A nanobody against a Streptomyces NUDIX domain protein

The nanobody covers a patch of the target, a NUDIX domain-containing protein from Streptomyces, that centres on a beta strand and takes in a neighbouring helix. Its CDR3 loop pairs with the strand through backbone hydrogen bonds, CDR2 reaches the helix, and CDR1 rests on nearby side chains.

Target sequence: MRAPGHPLTAALLLRDTAGRVLLLHPRDRTYWQLPGGLVEANESPRAAARREAREETGLDIEPGPLHVVEWVPARTAGRRGRLAFVFTAPTLTAGQIAGIRLQPEEIDAYQLVPPSRAHVLLHPRIAARLRRGPYYREAPFPERTHS

Starting nanobody: QVQLQESGGGLVMTGGSLRLSCAVSGRTSDLLSVAWFRQAPGKEREFVSGMNWLNDRTYSADSVKDRFTISRDKTKNTVYLQMNSLKPEDTAVYYCAAGGGYTPNYDRVAALMDYWGQGTQVTVSS

Residues are numbered sequentially along each chain, not by an antibody scheme. Every structure and outcome here is a computational prediction, and none was measured at the bench. Each mutant is built on and compared with the reference, the best nanobody so far.

1. The mutations are N to F at position 55, R to Y at position 108 and L to F at position 112. Binder N55 hydrogen-bonds to the backbone of target A98, binder R108 meets target H25 and forms a salt bridge with target D108, and binder L112 rests on target W32. The mutant is predicted to be severely damaging. It cannot be placed reliably on the target; losing polar anchors is a plausible cause, though no mutation can be singled out.

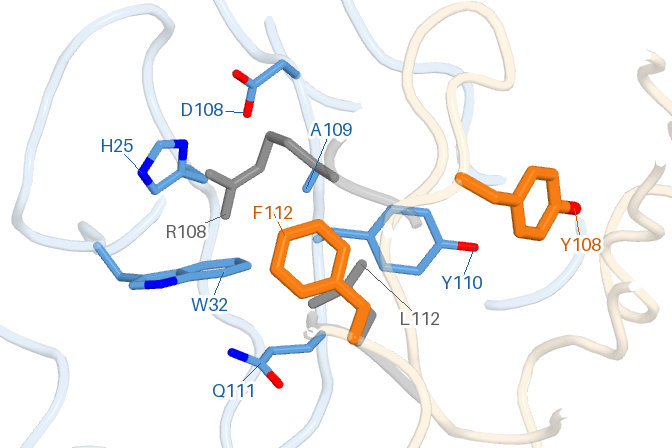
L to F at position 112 and R to Y at position 108 (old side chains gray, new orange), overlaid on the reference pose near target H25, W32 and D108 (blue). Here and below, any dashes link polar atoms that lie close in one sampled model; the text counts only contacts that most of the models share.

2. G to I at position 101 comes with N to H at position 105. The glycine only grazes target Y110 and Q111, and the asparagine target D108. This pair is predicted to be strongly deleterious, and no dependable binding mode emerges. Binder G101 lies between two residues that pair with the target strand, so a side chain there may disturb the pairing.

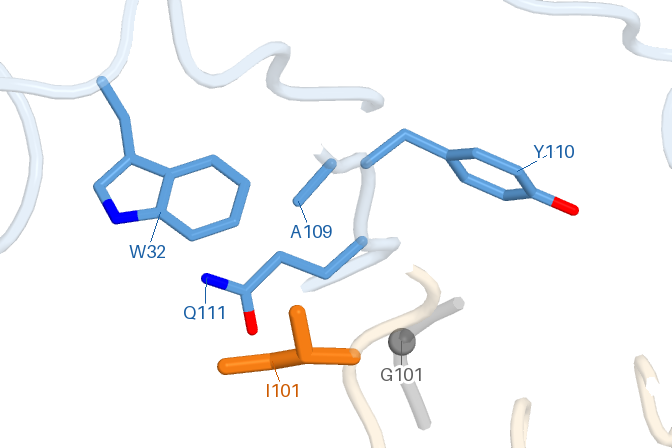
G to I at position 101, near target W32, Y110 and Q111.

3. L to F at position 54 alters a CDR2 residue lying against target I97 and A98. The mutation is predicted to be damaging. Phenylalanine keeps both contacts and adds target A94, so lost packing is not the explanation; the ring may be too bulky beside the helix.

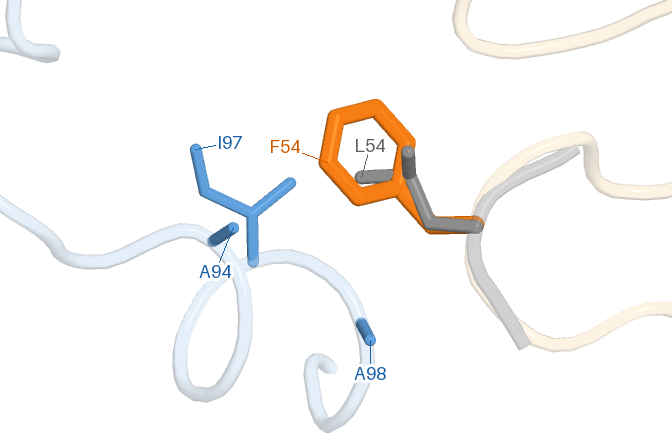
L to F at position 54, beside target A94, I97 and A98.

4. G to L at position 101 replaces the glycine that brushes target Y110 and Q111. The effect is predicted to be severely deleterious. No convincing complex is modelled, which suggests that the loop needs glycine's small size or backbone freedom here.

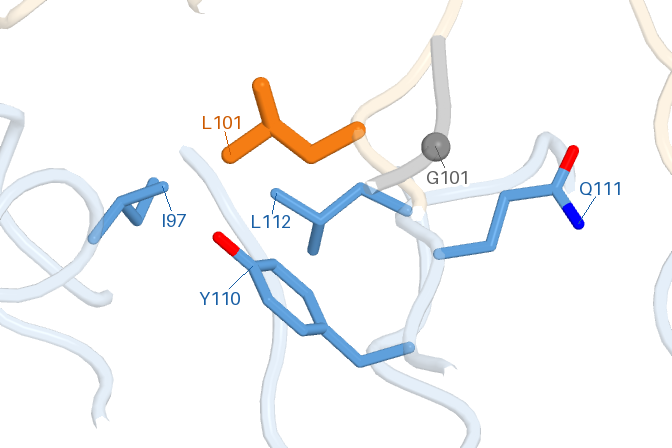
G to L at position 101, near target Y110, Q111 and L112.

5. This mutant combines Y to Q at position 102 with L to P at position 112. Binder Y102 meets target Y110 through both backbone hydrogen bonding and packing, while binder L112 contacts target W32. Together they are predicted to be highly damaging. The pose is uncertain, perhaps because two packing side chains disappear and proline restricts the loop.

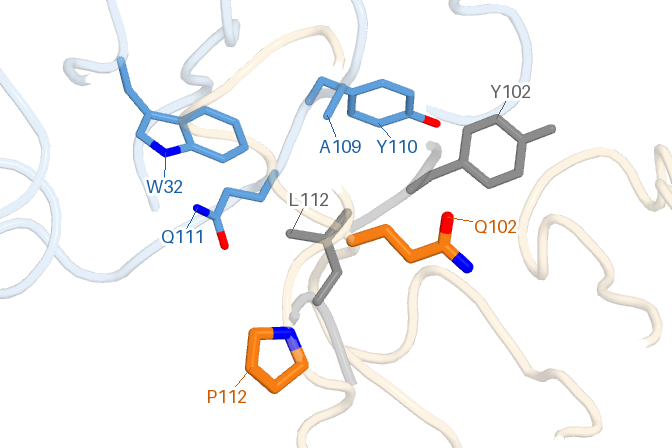
Y to Q at position 102 and L to P at position 112, overlaid on the reference pose near target W32 and Y110.

6. T to V at position 103 accompanies N to L at position 105. The threonine hydrogen-bonds to the backbone of target D108 and touches target A109; the asparagine skims that same aspartate. The combination is predicted to be strongly deleterious. Valine keeps the alanine contact, leucine lightly meets target R27 and D108, and binder P104 gains packing with target L102. The hydrogen bond is gone, however, and two nonpolar groups probably suit the aspartate's surroundings poorly.

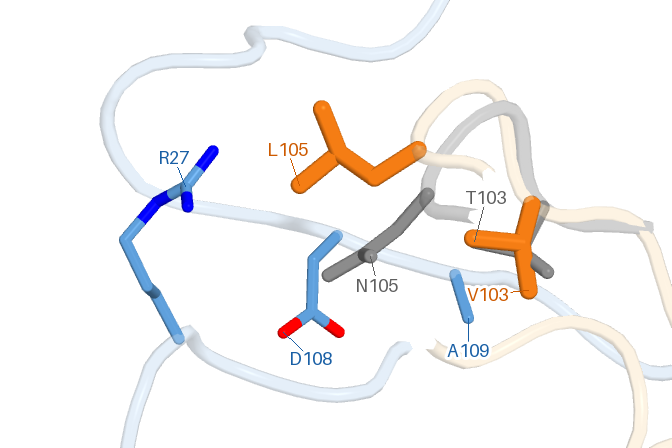
T to V at position 103 and N to L at position 105, with target R27, D108 and A109.

7. Here the mutations are D to L at position 30, L to I at position 54 and Y to E at position 102. The original residues contact target R20, the target helix and target Y110, respectively. The result is predicted to be severely damaging, with no trustworthy pose. Replacing a packed ring with a charge may be responsible, but that mutation is not isolated.

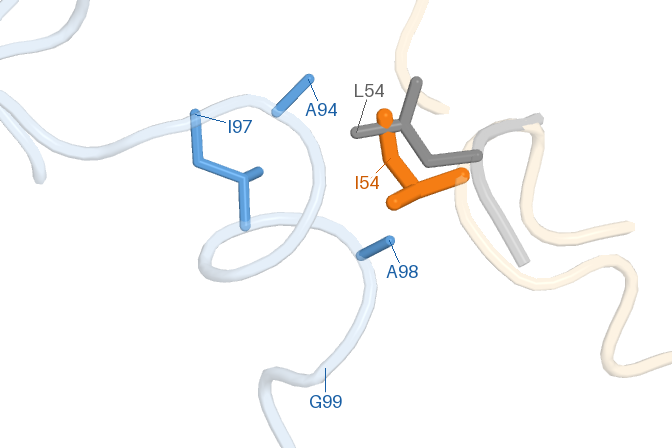
L to I at position 54, overlaid on the reference pose beside target I97 and A98.

8. R to K at position 108 changes the binder's partner for target H25 and D108. It is predicted to be neutral, and the reference stays. Lysine loses the histidine contact but keeps the salt bridge, suggesting that positive charge matters more than arginine's shape.

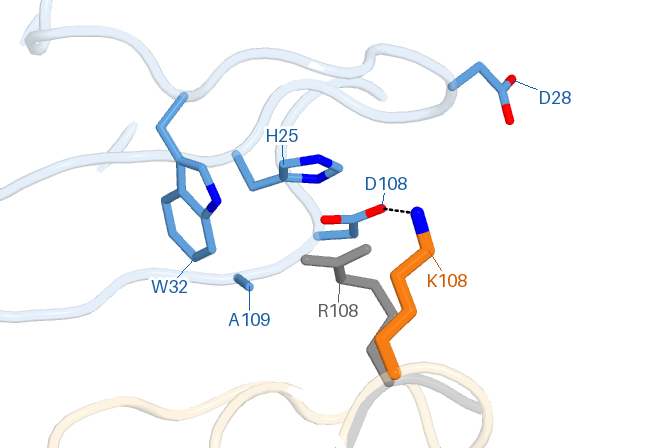
R to K at position 108, near target H25 and D108.

9. R to D at position 57 joins T to R at position 103. Binder R57 lies against the like-charged target R101, and binder T103 engages target D108 and A109. The pair is predicted to be tolerated, without gain, and is not kept. Binder D57 forms a salt bridge with target R101, and binder R103 with target D108. Losing the threonine's hydrogen bond, and the contact of binder R108 with target H25, may offset these additions.

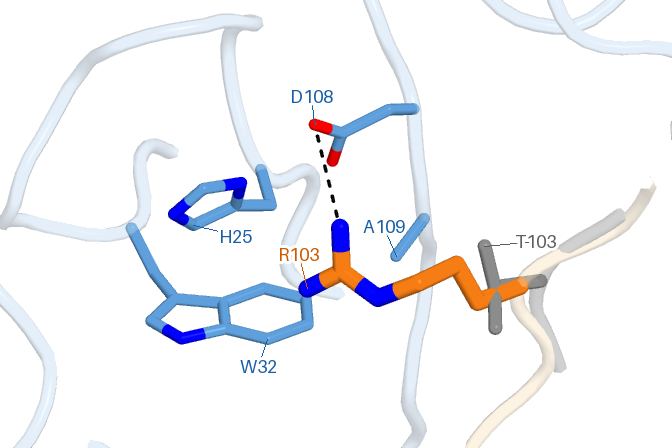
T to R at position 103, near target H25, D108 and A109.

10. R to N at position 57 replaces the arginine next to target R101. This mutation is predicted to be beneficial, and the mutant becomes the reference. Asparagine hardly contacts the target arginine, so the gain probably reflects relief of charge repulsion.

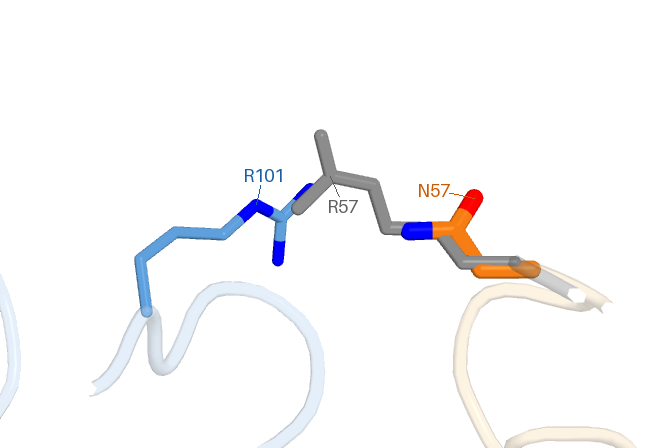
R to N at position 57, beside target R101.

11. T to Y at position 103 exchanges the residue bonded to the backbone of target D108. The substitution is predicted to be deleterious. Tyrosine lies against target W32 and A109, and binder Y106 reaches target H25. Yet target D108 loses both that hydrogen bond and its salt bridge with binder R108, which likely outweighs the added packing.

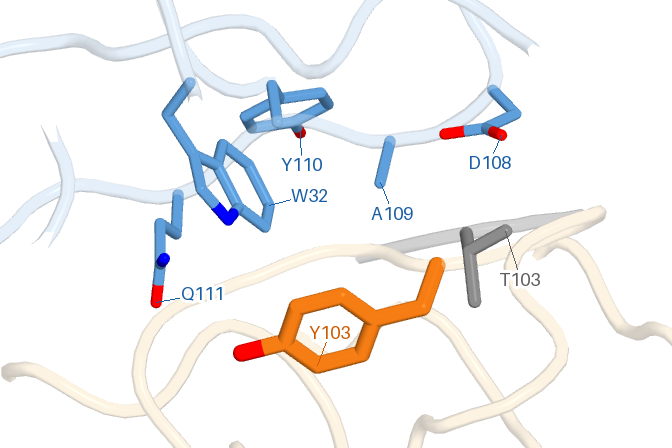
T to Y at position 103, near target W32, D108 and A109.

12. The mutant carries N to Y at position 57, Y to K at position 102 and D to V at position 114. Binder Y102 sits against target Y110, whereas binder N57 and D114 only graze target R101 and R117, respectively. The set is predicted to be highly damaging. Its placement is unresolved; suspicion again falls on the lost ring at position 102, without proof.

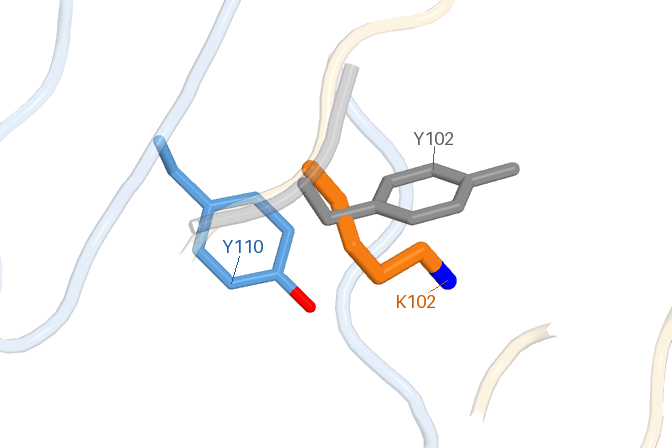
Y to K at position 102, beside target Y110.

13. G to D at position 100 adds a side chain where the binder's backbone pairs with that of target L112. It is predicted to be damaging. The pairing survives and a salt bridge to target R117 appears, so the contacts do not explain the result. Partly burying a charge could be the cost.

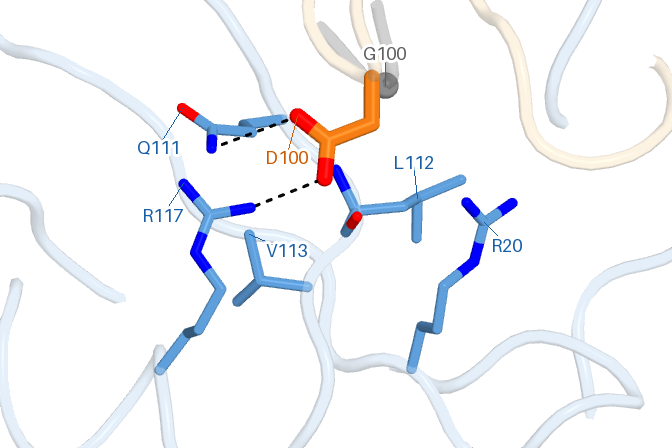
G to D at position 100, near target L112 and R117.

14. G to D at position 101 changes the glycine lying lightly against target Y110 and Q111. The outcome is predicted to be strongly deleterious, leaving no reliable pose. Charged and nonpolar replacements fare alike, which points to space or backbone geometry as the constraint.

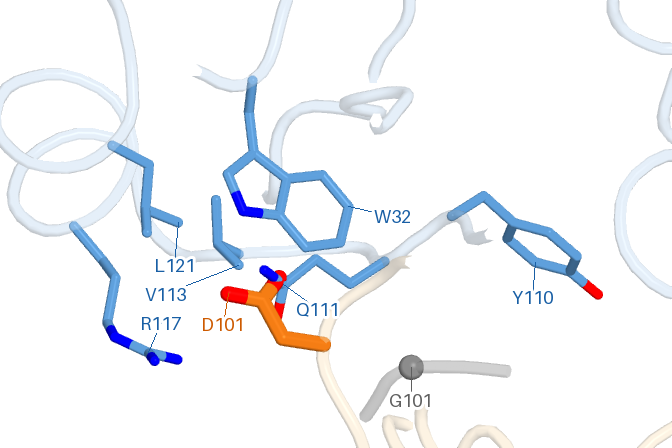
G to D at position 101, overlaid on the reference pose near target W32, Y110 and Q111.

15. L to G at position 54 is paired with G to S at position 100. The leucine contacts target I97 and A98, and the original glycine pairs with target L112. Predicted to be advantageous, this mutant becomes the reference. Binder G54 scarcely reaches the helix, while binder S100 keeps the pairing and adds a hydrogen bond to the backbone of target L112. The new bond, the reduced bulk, or both may help.

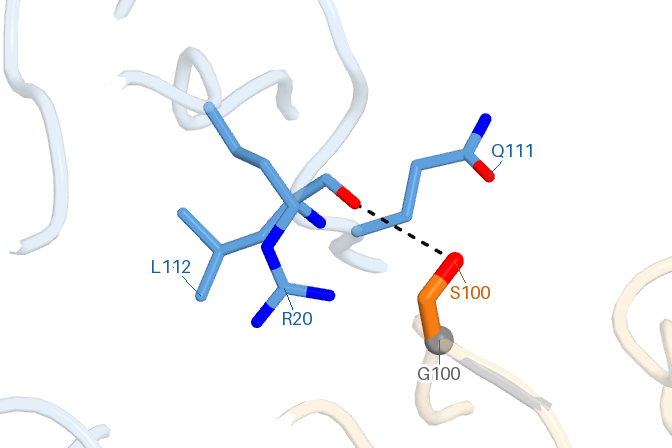
G to S at position 100, near target R20, Q111 and L112.

16. N to F at position 52 comes with Y to F at position 102. Both original residues engage target Y110, the asparagine through a hydrogen bond. The mutant is predicted to be severely damaging. Binder F102 preserves the tyrosine's contacts, but binder F52 loses the hydrogen bond, and binder L32 loses its packing with target Q111 and L112. Position 52 seems the likelier cause, although it is not tested alone.

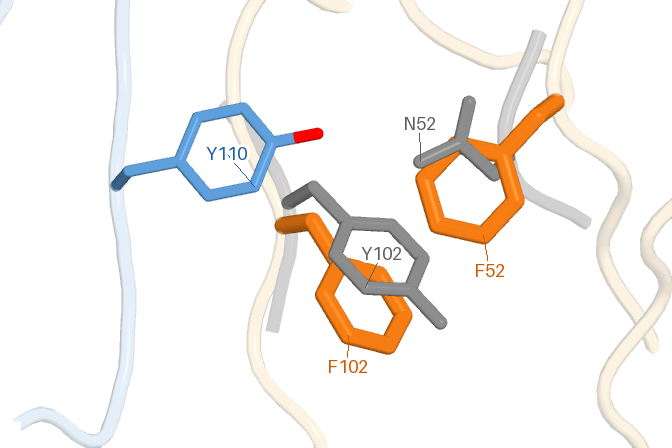
N to F at position 52 and Y to F at position 102, around target Y110.

17. The mutations are D to L at position 30, P to R at position 104 and Y to E at position 106. Binder D30 touches target R20 and hydrogen-bonds to it through its own backbone, binder P104 brushes target L102 and D108, and binder Y106 has no consistent contact. The combination is predicted to be beneficial and is carried forward. Leucine retains the aspartate's contacts, arginine grazes target D108, and glutamate makes no steady contact. Binder N105 gains a hydrogen bond to target D108, so the loop may settle more favorably, but credit cannot be divided among the mutations.

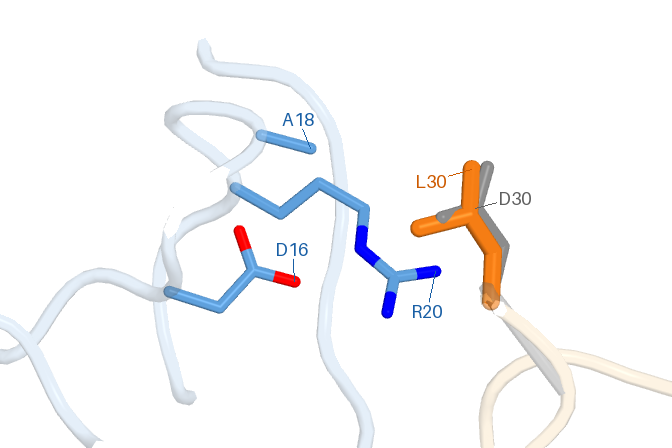
D to L at position 30, near target D16, A18 and R20.

Mutant 17 is the best design overall, carrying the mutations of mutants 10, 15 and 17. Its interface is modelled with confidence, and the accumulated changes are predicted to be highly advantageous relative to the start.

Final nanobody: QVQLQESGGGLVMTGGSLRLSCAVSGRTSLLLSVAWFRQAPGKEREFVSGMNWGNDNTYSADSVKDRFTISRDKTKNTVYLQMNSLKPEDTAVYYCAAGSGYTRNEDRVAALMDYWGQGTQVTVSS

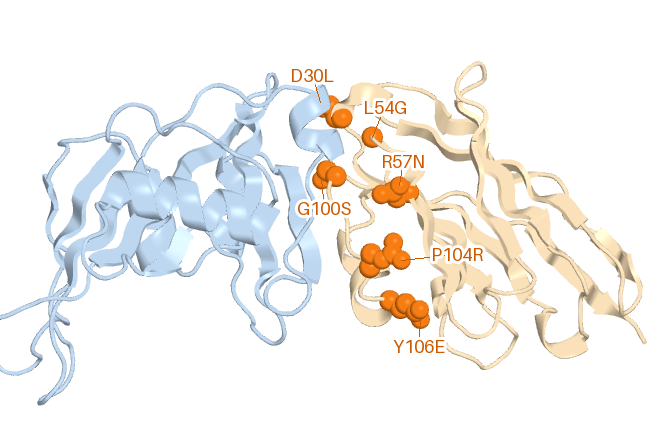
The final complex, with the target pale blue, the binder pale orange and side chains that differ from the start as orange spheres.

The predictions favor a binder whose CDR3 follows the target strand closely: serine at position 100 bonding to target L112, glycine at 101, and an aromatic residue at 102 against target Y110. Around target D108 they favor the small polar binder residues T103 and N105, with arginine or lysine at position 108. The best design also keeps binder L32 on the strand, binder L112 on target W32, and hydrogen bonds from binder N52 and N55, though none of these is tested individually. Binder position 30 holds target R20 without needing a negative charge.

The predictions argue against a side chain at binder position 101, aspartate at 100, aromatic bulk at 54 or 103, and a positive charge facing target R101. On this surface they favor preserving the backbone pairing and polar anchors over simply adding packing or salt bridges.